# Nanobody mutations against CysO-cysteine peptidase

The target is CysO-cysteine peptidase from Pseudomonadota: MLTLPTDVVDTIVRHAHDAHPLECCGIIAGTADGSPPSRVVPMRNAAQSQTFFQFDAAEQLRVWRDLDARDEAPVVIYHSHTASAARPSRTDIAYAAAHPDAYHLIIATDPRFEPTLRCYLIVNGIATETPLKIGA

The starting nanobody, numbered sequentially along its chain: QVQLQESGGGLVQPGGSLRLSCAASGFIDSILLLRWYRQAPGEEREFVAFIDFATDKTNYADSVKGRFTISRDNGKNTLYLQMNSLKPEDTAVYFCVAYSRDVKVSWGQGTQVTVSS

All structures here are modeled, and every effect on binding is a prediction drawn from them rather than a measurement.

## L32W/K104R

If L32W/K104R were adopted, would it be worth keeping for binding? Yes, predicted binding improves, and this mutant becomes the baseline.

In CDR1, L32 rests against D10 and V13 on a target helix. The larger W32 also reaches target V9 and L117 and hydrogen-bonds to D10. In CDR3, K104 only grazes target E114 and T116, whereas R104 settles against E114. Either mutation could account for the gain.

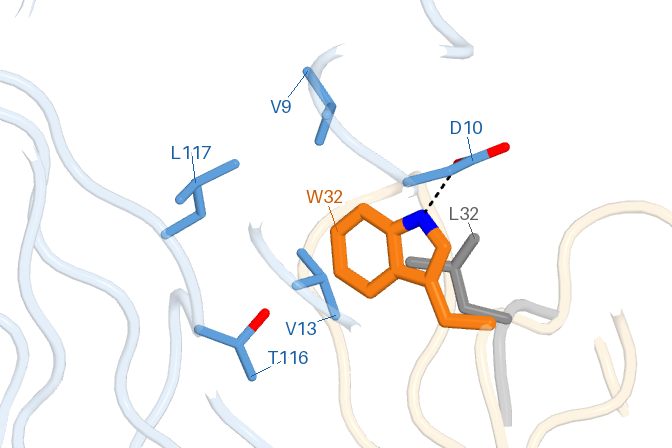
Binder L32W near target V9, D10, V13, T116 and L117, with the old side chain gray, the new one orange and target residues blue. Each close-up shows one of several predicted models, with close polar atoms joined by dashes; the text goes by what most predictions agree on, which may be fewer bonds.

## L33Y/Y99K

Does L33Y/Y99K make this binder stickier to the target? No, it is predicted to be far less sticky, and the baseline stands.

CDR1's L33 lies against target H17. CDR3's Y99 fits among target H17, T109, P111 and T116 and hydrogen-bonds to the T109 backbone. The mutant has no reliable bound structure. Crowding by tyrosine at 33 or loss of the ring at 99 could be responsible.

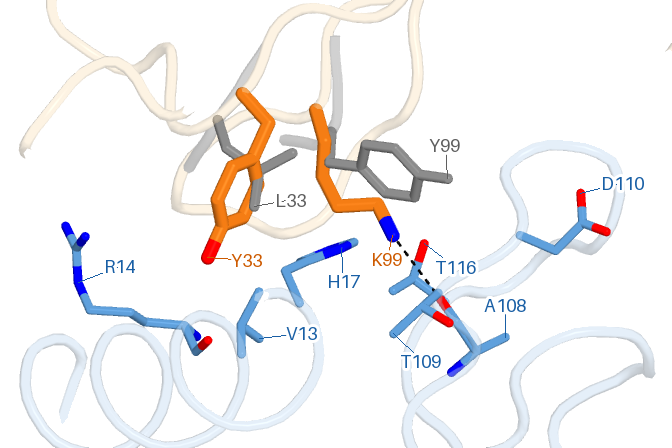
Binder L33Y/Y99K near target V13, R14, H17, T109 and T116.

## W32I

Would W32I hurt how this binder sticks? No, it should actually help, and it joins the baseline.

I32 gives up tryptophan's contacts with target V9 and L117 and its hydrogen bond to D10, but still touches D10 and V13. Its backbone now hydrogen-bonds to target R14, which binder L33 also reaches, while binder R35 leaves target H20. A compact side chain may let CDR1 sit better against the helix.

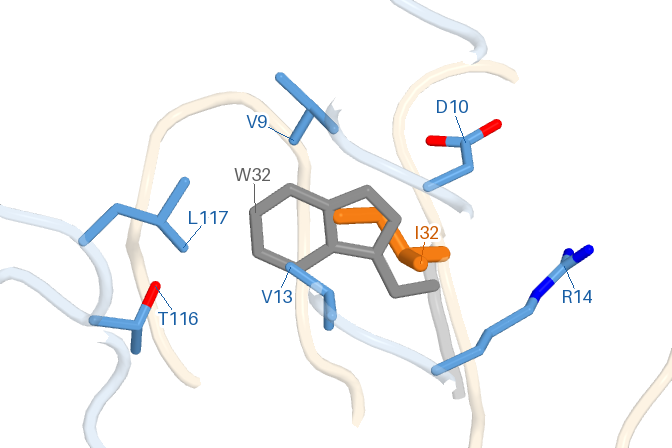
Binder W32I near target V9, D10, V13, R14 and L117.

## F53W/D56G

Would F53W/D56G be worth keeping for binding? Not especially; predicted binding barely changes, so the baseline stays.

Both positions are in CDR2. F53 merely brushes target R14, and W53, D56 and G56 make no consistent contact with the target. There seems to be little here to gain or lose.

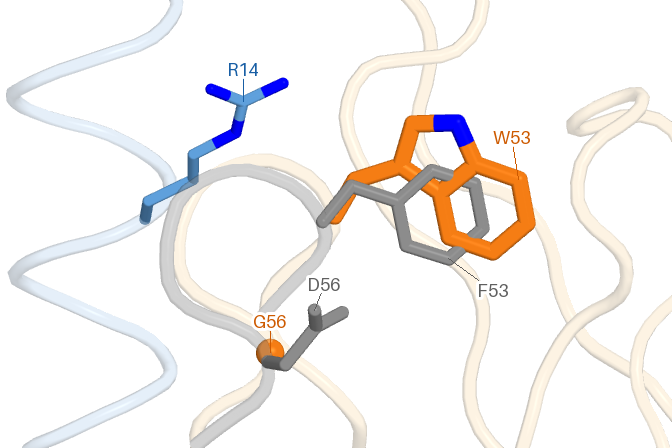
Binder F53W/D56G near target R14.

## Y99K/R104I

Does Y99K/R104I make the binder stickier? No, the model makes it much less sticky, and it is set aside.

In the baseline, R104 only skims target E114 and T116, while Y99 contacts target H17, P111 and T116 and bonds to the T109 backbone. No dependable complex emerges for the mutant. Y99K is the likelier cause, since it appears in both large losses so far and flexible, charged lysine is a poor substitute for a flat ring.

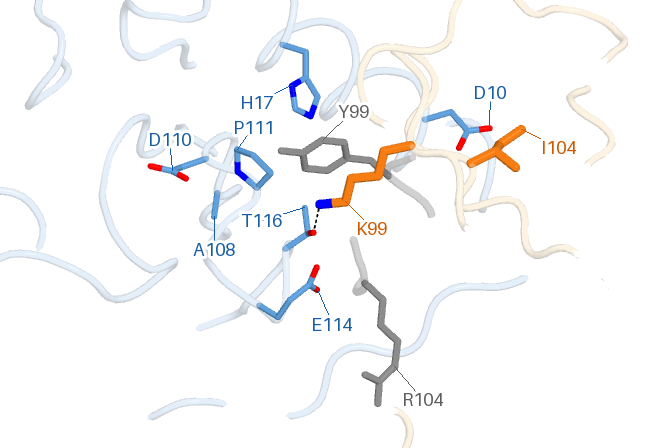
Binder Y99K/R104I near target H17, P111, E114 and T116.

## V103A

Would V103A hurt how the binder sticks? No, it likely has no real effect, and the baseline keeps valine.

CDR3's V103 lies against target P115 and L117 and makes a backbone-to-backbone hydrogen bond with T116. A103 preserves all of this and also nestles against T116. The main chain probably matters more here than valine's bulk.

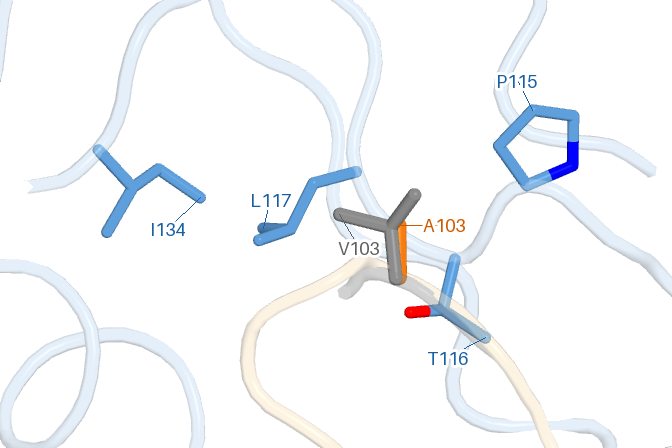
Binder V103A near target P115, T116, L117 and I134.

## F53W/R101Y

If F53W/R101Y were adopted, would it be worth keeping? Yes, computed binding improves, and both mutations enter the baseline.

CDR3's R101 touches target T6 and forms a salt bridge with D10. Y101 trades that bridge for a hydrogen bond and spreads across target T6, V9, D10 and I134. Its ring plausibly suits this partly hydrophobic patch, whereas W53, like F53, hardly reaches target R14.

Elsewhere, binder N59 bonds to the target H17 backbone, binder I32 leaves target D10, and binder D52 presses against the similarly charged target D18.

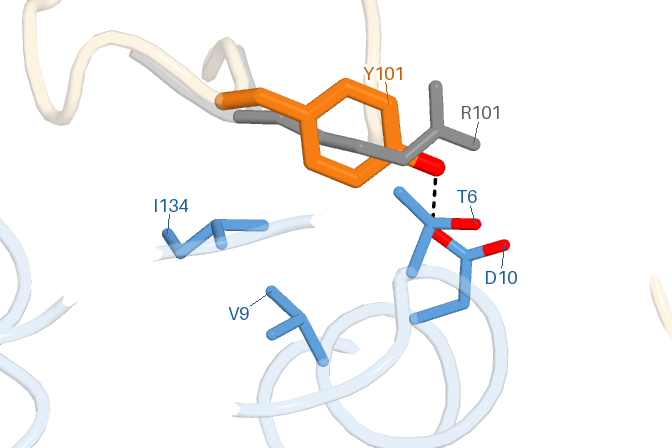
Binder R101Y near target T6, V9, D10 and I134.

## W53Y/Y101R

Does W53Y/Y101R make the binder stickier? No, it is expected to be less sticky, so the baseline holds.

R101 restores the salt bridge with target D10 but abandons V9 and I134, and binder N59 loses its bond to target H17. Y53 makes no lasting target contact, where W53 had very little. Although position 101 is not changed alone, this reversal suggests that tyrosine's coverage is worth more than arginine's charge.

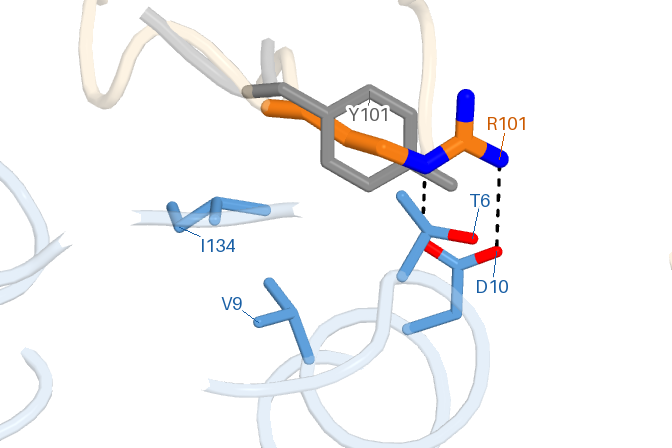
Binder Y101R near target T6, V9, D10 and I134.

## D52H/Y99S

Would D52H/Y99S hurt how the binder sticks? Yes, it is predicted to hurt badly, and neither mutation is kept.

In CDR2, H52 stays against target R14 and replaces the like-charge encounter with target D18 by a hydrogen bond. Binder K57 also gains a salt bridge to D18. However, little S99 scarcely reaches target H17 and loses tyrosine's contacts with target P111, T116 and the T109 backbone. The space it leaves probably outweighs any benefit in CDR2.

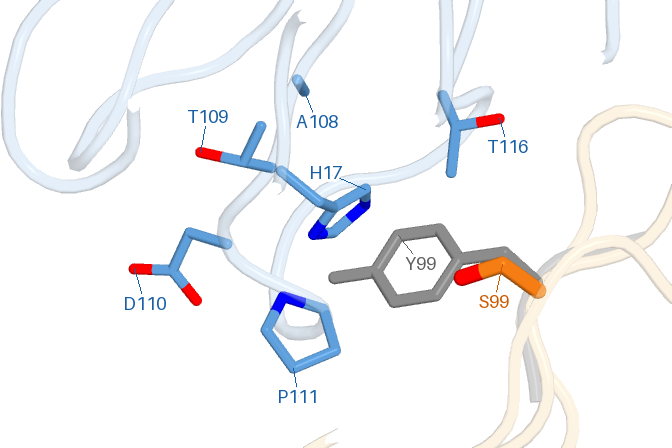
Binder Y99S near target H17, T109, P111 and T116.

## V103P

Would V103P be worth keeping for binding? No, modeled binding declines, and valine stays.

P103 still touches target P115 and retains backbone hydrogen bonding with T116, but it no longer reaches L117. Binder N59 also loses its bond to target H17. Since alanine keeps the L117 contact and is tolerated, proline's rigid ring may be holding CDR3 in a less suitable shape.

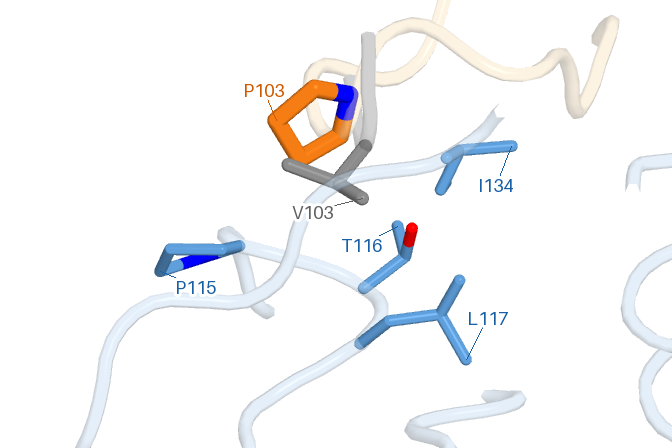
Binder V103P near target P115, T116, L117 and I134.

## D52T/T55D

Does D52T/T55D make the binder stickier? Yes, it is predicted to be stickier, and it becomes the baseline.

Neutral T52 stays against target R14 and removes the negative charge beside target D18. T55 has no regular partner, but D55 forms a salt bridge with R14. In effect, CDR2's acidic group moves from a repelling neighbor to an attracting one, though the two contributions cannot be separated.

Binder N59 switches from the backbones of target H17 and H20 to a hydrogen bond with D18. Binder Y99 gains packing against target T109, while binder L33 leaves R14.

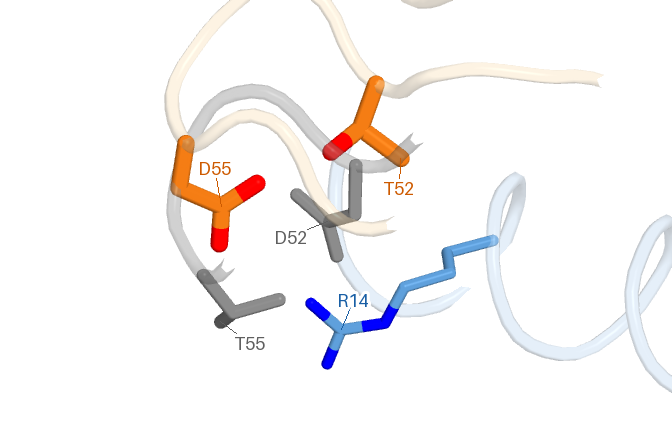
Binder D52T/T55D near target R14, with the old binder laid onto the new pose.

## R35Y

Would R35Y hurt how the binder sticks? Yes, the predicted damage is large, so R35 remains.

CDR1's R35 both lies against target H17 and hydrogen-bonds to it. With Y35, the model finds no convincing way to bind. A stiff ring probably cannot reproduce the reach and bonding geometry of arginine.

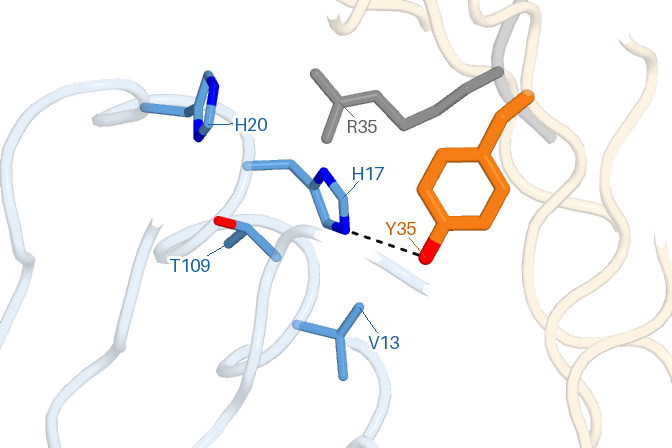
Binder R35Y near target V13, H17, H20 and T109.

## Y99V

If Y99V were adopted, would it be worth keeping? No, predicted binding falls sharply, and the baseline is unchanged.

This mutant tests position 99 alone, and it yields no trustworthy complex. Valine is hydrophobic, but it is presumably too short to span target H17, T109, P111 and T116. It also has no hydroxyl to offer the T109 backbone.

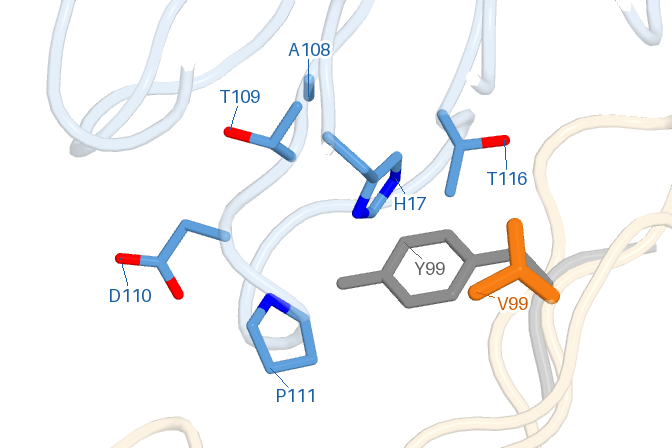
Binder Y99V, overlaid on the baseline pose, near target H17, T109, P111 and T116.

## T52A/Y101K

Does T52A/Y101K make the binder stickier? No, it is computed to be far less sticky and is not carried forward.

Alanine shortens the side chain that meets target R14, and lysine removes the ring covering target T6, V9, D10 and I134. The mutant's placement is too uncertain to assign blame. Arginine at 101 does support a complex in earlier designs, so positive charge alone is an unlikely explanation.

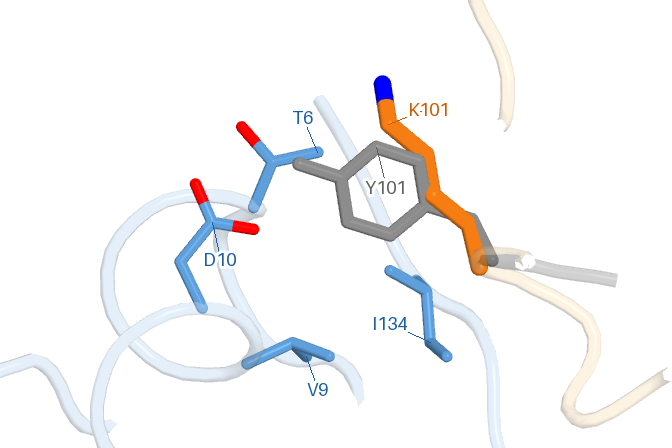
Binder Y101K, overlaid on the baseline pose, near target T6, V9, D10 and I134.

## T52V/Y99R

Would T52V/Y99R hurt how the binder sticks? Yes, it is expected to hurt severely, and the baseline stands.

Valine is about the size of the threonine beside target R14, though it lacks the hydroxyl. Arginine is the more drastic change, putting a charge where tyrosine fits between target H17 and P111. No credible bound structure results, and the earlier mutants make position 99 the main suspect.

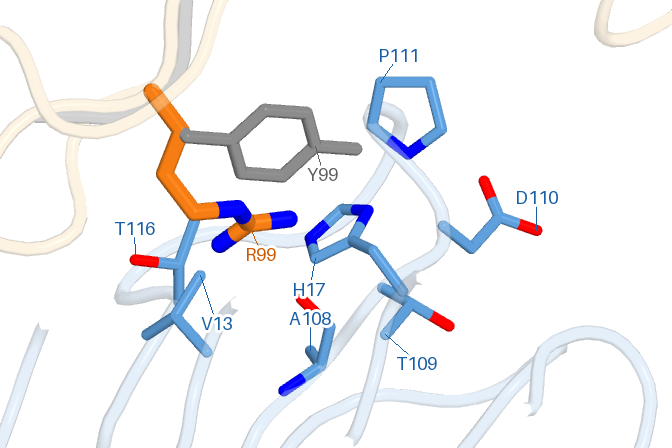
Binder Y99R, overlaid on the baseline pose, near target H17, T109, P111 and T116.

## Y99H

Would Y99H be worth keeping for binding? No, modeled binding declines steeply, so tyrosine stays.

Histidine is aromatic and can hydrogen-bond, yet the mutant has no well-defined position on the target. Its smaller, more polar ring probably cannot both fill tyrosine's space and reach the target T109 backbone.

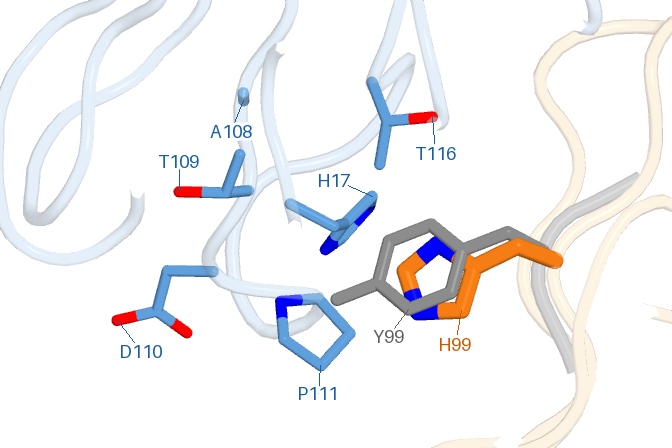
Binder Y99H near target H17, T109, P111 and T116.

## What this target wants from a binder

The best design carries L32I/D52T/F53W/T55D/R101Y/K104R. It has a confidently modeled interface and is predicted to bind far better than the starting nanobody.

Its sequence is: QVQLQESGGGLVQPGGSLRLSCAASGFIDSIILLRWYRQAPGEEREFVAFITWADDKTNYADSVKGRFTISRDNGKNTLYLQMNSLKPEDTAVYFCVAYSYDVRVSWGQGTQVTVSS

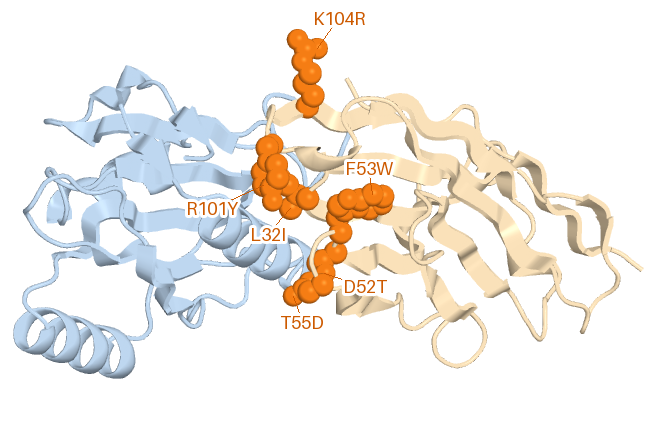
The final complex, with the target pale blue, the binder pale orange and side chains that differ from the start as orange spheres.

The predictions favor a core of binder Y99, spanning target H17 and the T109–T116 loop, and binder R35, bonded to H17. Every mutant that replaces either fares far worse. Around them, binder L33 and F50 also meet target H17, while binder Y37, V105 and W107 cover target P111.

Along the target helix, the models prefer compact, hydrophobic I32 to tryptophan beside V13. They favor designs with aromatic Y101 across target T6, V9, D10 and I134, and with neutral T52 plus acidic D55 at target R14. In CDR3, valine or alanine at 103 suits the backbone pairing with target T116. Binder W53 and R104 arrive only alongside other mutations, so their own value is uncertain.

The predictions argue against proline at 103 and tyrosine at 35. Less directly, they disfavor trading the ring at 101 for a basic side chain or placing a negative charge beside target D18.